# Mutating a minibinder against S-adenosylmethionine decarboxylase

The target was S-adenosylmethionine decarboxylase from *Streptosporangium sandarakinum*, possibly a single domain of it.

Target sequence: MPDGVVTPLHPSGLSRTGSRHVLAALHGVAETVVNDAAVLSDALQEALRHAGAPVIENAQQELPPGVAVLAWSASSHAIVHTWPSCRLVRADIVTCGPADAEQVLQMLMSRLQPQWTEQVLVSWPLGAIASPPAPDRRRHYQNHTSQLPASPLDSFRSPS

Starting binder: PSPLAEAMFQFLKKIMEKKKPSIETILAIALSLTRVFADEEGEDIEEVYEELKELIEEYAKENQ

All structures and binding effects here were predicted by computation, and none should be taken as an experimental result.

## 1. V36I/E40P

Binder Val36, on helix 2, rested against target His81, while Glu40, in the following loop, touched target Trp83. The candidate scored far above the start and became the running best. In a shifted pose, Ile36 packed against the target's Ile79, Trp83, Arg90, Ala91 and Asp92, with a backbone hydrogen bond to Arg90, and Pro40 met target Leu153. A larger hydrophobic side chain and a stiffer loop could both have helped; neither was tested alone.

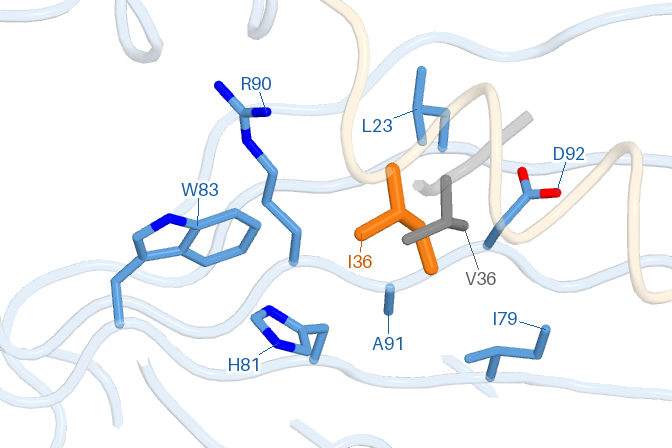
V36I near target Ile79, His81, Trp83 and Arg90, with the old side chain in gray, the new in orange and target residues in blue. Only one of the repeated predictions is pictured each time, with dashes for its possible hydrogen bonds; the description keeps to bonds found in a majority of the models.

## 2. L27I

Binder Leu27, on helix 2, had no lasting contact with the target. The mutation was predicted to strengthen binding and was kept. Ile27 made no lasting contact either, but binder Arg35 gained packing on target Asp92, and Ile36 on target Val80. The benefit was probably indirect, perhaps through how the helix sat.

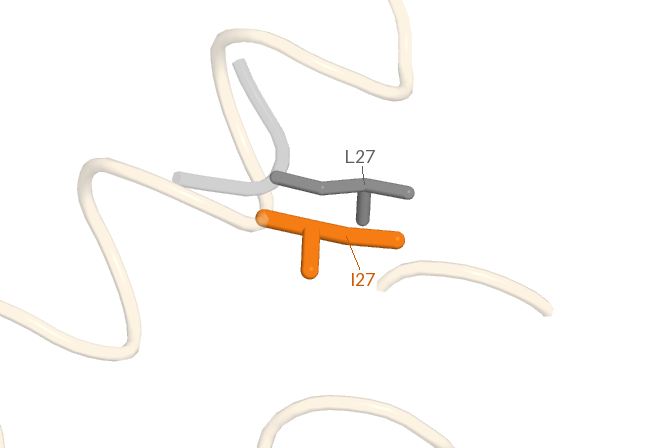
L27I, with no target residue near enough to draw.

## 3. L33M

Leu33, on the binder's helix 2, lay against target Leu63 and Ile79. This candidate ranked far lower than the running best. Met33 retained only Ile79, the pose moved, and binder Leu31 left target Trp124. Branched leucine may have fitted this hydrophobic patch more snugly than flexible methionine.

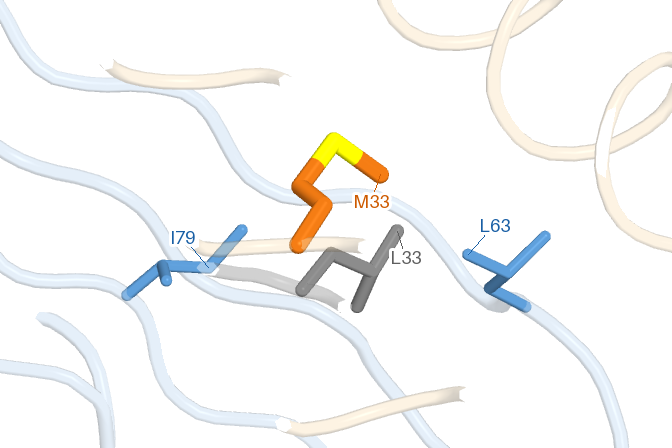
L33M beside target Leu63 and Ile79.

## 4. S32V

Binder Ser32, midway along helix 2, hydrogen-bonded to target His77 and Asp92 and packed against Ile79. With valine, the design was expected to be a much weaker binder, and it could not be placed reliably on the target. Losing the hydroxyl probably left two polar target side chains facing a group unable to hydrogen-bond.

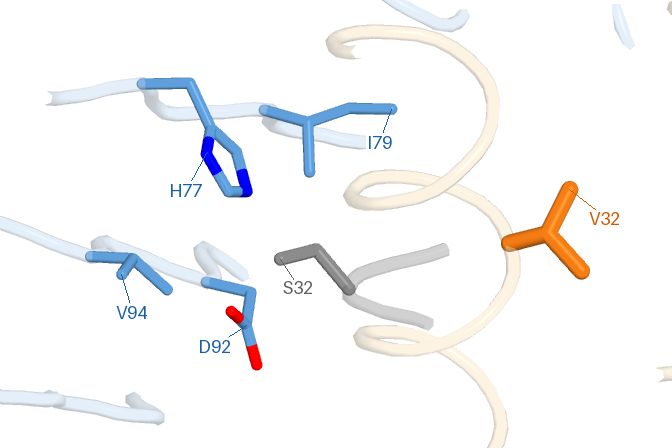
S32V laid onto the earlier pose, among target His77, Ile79, Asp92 and Val94.

## 5. I15M/E46D

On helix 1, binder Ile15 touched target Ala59, Leu70 and Trp72. On helix 3, Glu46 hydrogen-bonded to the backbone of target Ser131 and packed against Pro132. The pair scored below the running best. Met15 kept the same partners, whereas Asp46 held none and the pose shifted. Aspartate may have been too short, though methionine could also have contributed.

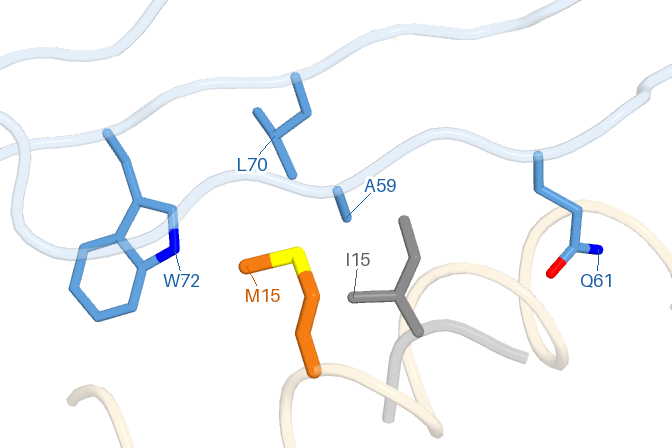
I15M facing target Ala59, Gln61, Leu70 and Trp72.

## 6. S32Y/F37S

Binder Ser32 hydrogen-bonded to target His77 and Asp92, and Phe37, at the end of helix 2, packed against target Leu63, His81 and Trp83. Together the mutations were predicted to weaken binding greatly, and no dependable pose emerged. Tyrosine was probably too bulky for the serine's site, while Ser37 gave up an aromatic surface; this candidate could not separate the two effects.

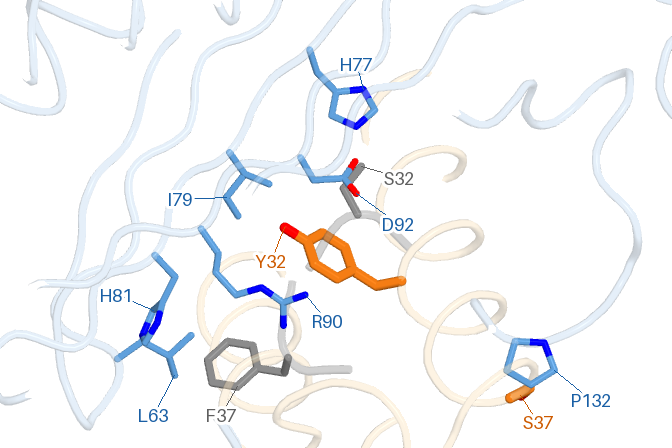
S32Y/F37S laid onto the earlier pose, near target Leu63, His77, His81 and Asp92.

## 7. I36W

The binder's Ile36 nestled among target Ile79, Val80, Trp83, Ala91 and Asp92, its backbone bonded to Arg90. Tryptophan ranked far lower and left the binding pose uncertain. A site that accommodated valine and isoleucine likely lacked room for an indole ring.

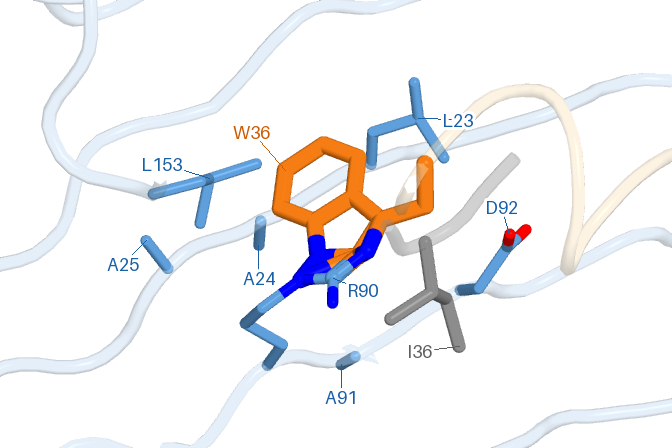
I36W with target Leu23, Arg90, Ala91 and Asp92.

## 8. K19S

Binder Lys19, at the end of helix 1, formed a salt bridge with target Glu57, hydrogen-bonded to the Asn58 backbone and touched Trp72. The candidate scored above the running best and replaced it. Ser19 only grazed Glu57 and Trp72, while binder Ala38 gained target Val122 and Ile36 lost target Ala91. These contacts did not readily explain the gain, although salt bridges at an interface's edge often contribute little.

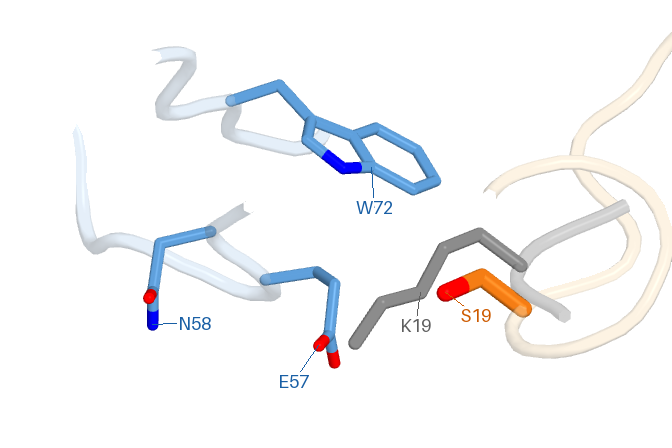
K19S near target Glu57, Asn58 and Trp72.

## 9. F37S

Binder Phe37, which covered target Leu63, His81 and Trp83, was now mutated alone. The result was expected to be a weaker binder. Ser37 hydrogen-bonded to His81, but the pose shifted and binder Leu31 lost target Trp124. The polar bond apparently could not replace the ring's packing. The milder loss than in candidate 6 suggested that Tyr32 had added harm there, though the backgrounds differed at position 19.

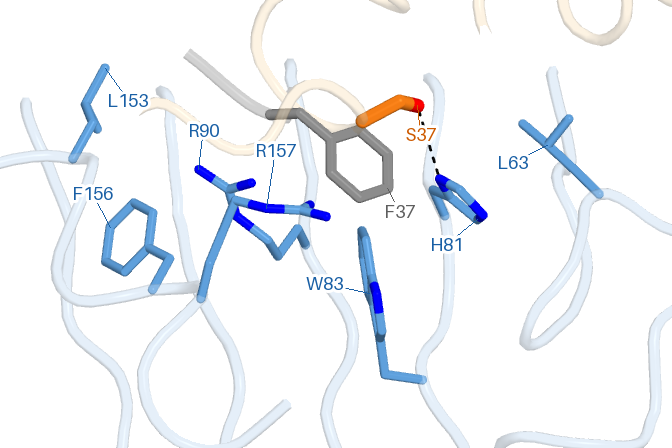
F37S beside target Leu63, His81 and Trp83.

## 10. R35L

Arg35, on the binder's helix 2, made a salt bridge with target Asp92, hydrogen-bonded to His21 and leaned on Trp124. Leucine scored far below the running best. In the altered pose it merely brushed target His21 and Leu23. The site seemed to need arginine's reach and charged, hydrogen-bonding tip.

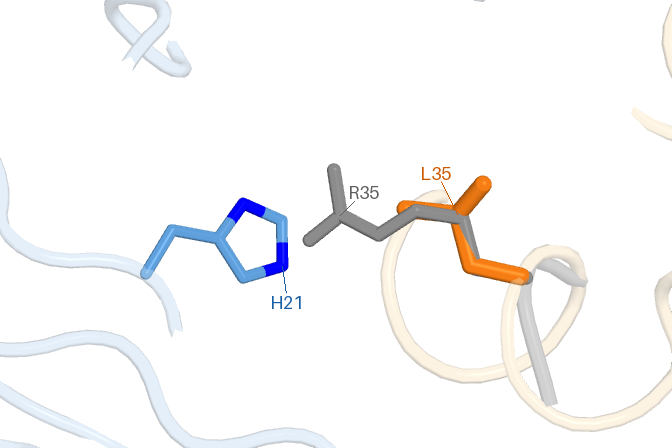
R35L near target His21, with the old binder laid onto the new pose.

## 11. L33Y/I36N

On helix 2, binder Leu33 touched target Ile79, and Ile36 packed against target Ile79, Val80, Trp83 and Asp92. This combination was predicted to weaken binding sharply. Yet Tyr33 added target Leu63, Ala68 and His81, and Asn36 hydrogen-bonded to His81 and the backbones of Ile79, Arg90 and Ala91. The pose moved, separating binder Lys14 from target Gln61 and Leu31 from target Trp124. Tyrosine's bulk, the cost of burying asparagine, or both may have outweighed the added contacts.

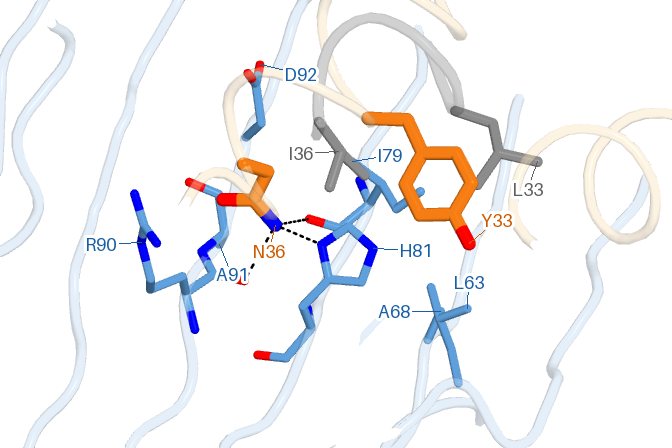
L33Y/I36N among target Leu63, Ile79, His81 and Arg90.

## 12. I29F

Binder Ile29, on helix 2, sat against target Leu70 and His77. The candidate ranked about level with the running best and was not kept. Phe29 added target Trp72, but binder Pro21 and Thr25 lost that same residue, so the larger ring seemed to trade one set of contacts for another.

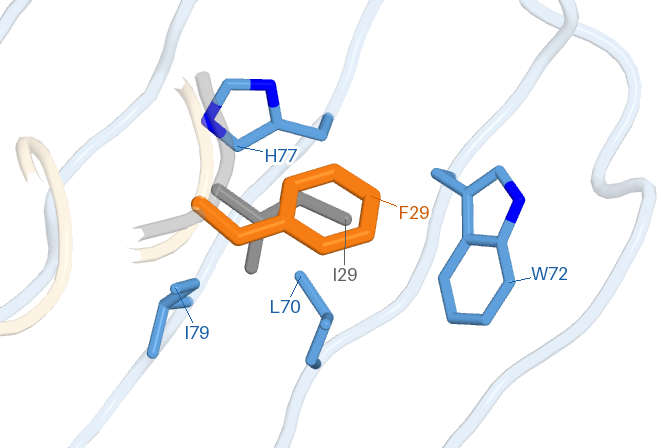
I29F facing target Leu70, Trp72, His77 and Ile79.

## 13. L33E/Y49F

Binder Leu33 packed against target Ile79, and Tyr49, on helix 3, against target Trp124. The double mutant was expected to be a far weaker binder and had no trustworthy pose. A charge on a hydrophobic patch was the likelier cause, although removal of the tyrosine hydroxyl was never tested separately.

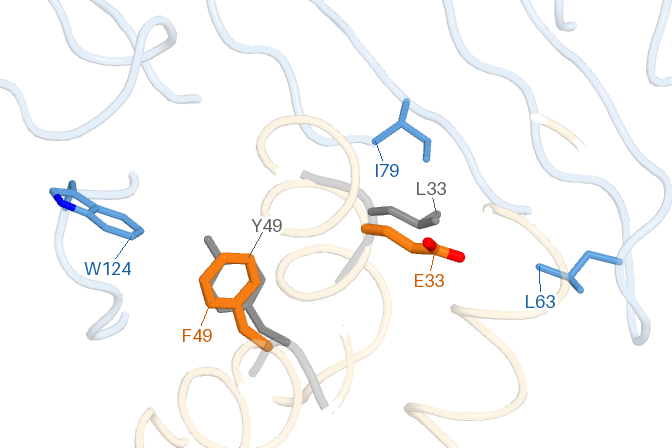
L33E/Y49F with target Leu63, Ile79 and Trp124.

## 14. I45E

Ile45, on the binder's helix 3, also rested on target Trp124. Glutamate ranked far lower. It made no persistent target contact, and as the pose changed, binder Leu31 lost Trp124 too. The charge probably disrupted a hydrophobic cluster around that ring.

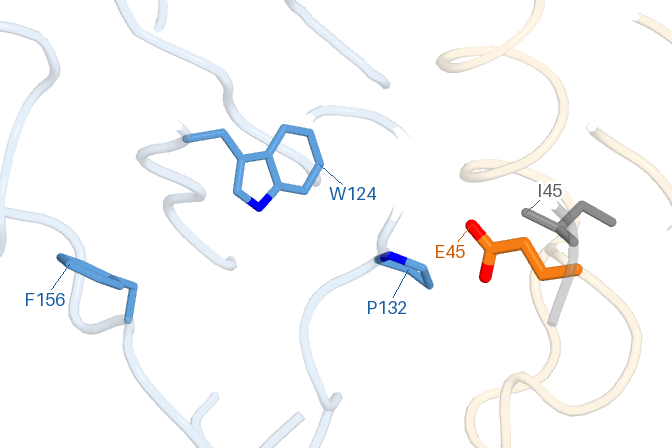
I45E near target Trp124, Pro132 and Phe156.

## 15. E41M

Binder Glu41, in the loop after helix 2, had no regular target partner. The mutation was predicted to weaken binding. Met41 reached target Trp83, but the pose shifted, with binder Pro21 and Thr25 leaving target Trp72 and Ser32 leaving target Ile79. The new contact may have pulled the binder away from a better fit.

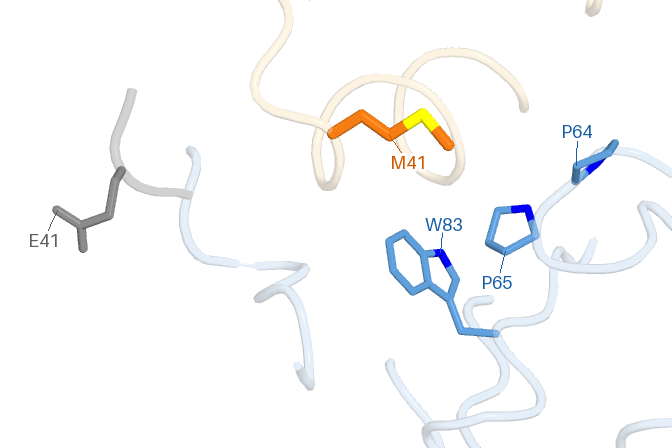
E41M near target Pro64, Pro65 and Trp83, with the old binder laid onto the new pose.

## 16. P1S

Pro1, at the binder's N-terminus, made no sustained contact with the target. The candidate scored about the same as the running best, which stayed in place. Ser1 was similarly uninvolved, which likely explained the tie, although the pose shifted and binder Lys14 lost its packing on target Gln61.

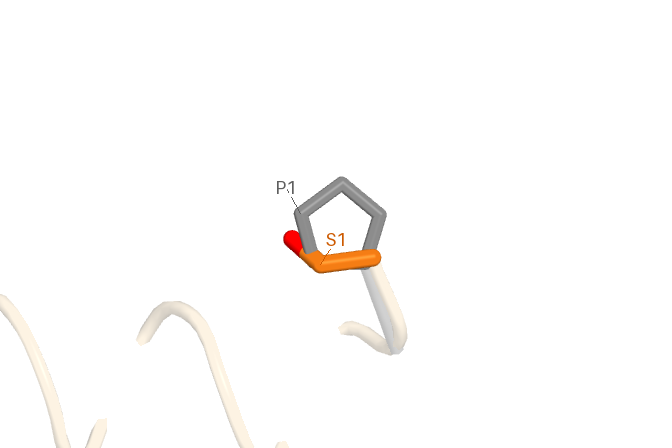
P1S with the old binder laid onto the new pose and no target residue near enough to draw.

## The best design and what the predictions favored

Candidate 8 was the overall best, carrying K19S/L27I/V36I/E40P. It ranked far higher than the start, and its interface was predicted with confidence.

Final binder: PSPLAEAMFQFLKKIMEKSKPSIETIIAIALSLTRIFADPEGEDIEEVYEELKELIEEYAKENQ

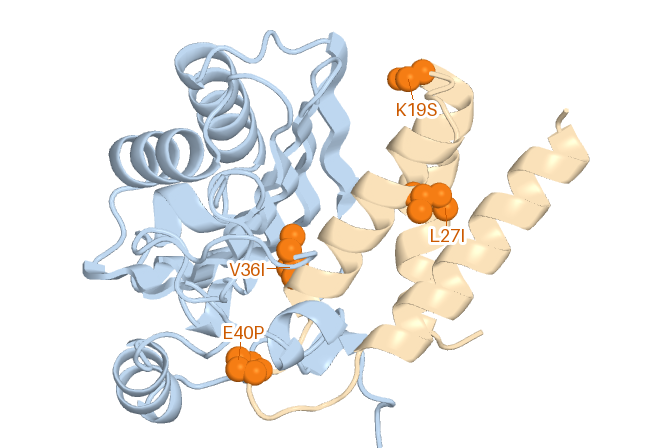
The final complex, with the target in pale blue, the binder in pale orange and the side chains changed from the start as orange spheres.

The predictions favored a binder whose helix 2 lay across the target's strands, with a polar pair set among hydrophobic neighbors. Binder position 32 preferred a small hydroxyl side chain for target His77 and Asp92, and position 35 an arginine for target Asp92 and His21. Around them, the favored binder residues were Leu33 on target Ile79, a medium-sized branched residue such as Ile36 between target Ile79 and Trp83, and aromatic Phe37 over target Leu63, His81 and Trp83.

On one flank, target Trp124 favored nonpolar packing from binder Ile45, supported by Leu31 and Tyr49; several lower-ranking candidates lost the Leu31 contact. On the other, binder Phe11, Ile15 and Ile29 covered the surface around target Ala59 and Leu70. Position 29 tolerated phenylalanine, and position 19 did better with serine than with a salt-bridging lysine.

The predictions argued against removing the polar groups at binder positions 32 and 35, crowding position 36, replacing Leu33, or putting charge into the hydrophobic patches. Extra contacts alone were a poor guide, especially when they came with a shifted pose that gave up established ones.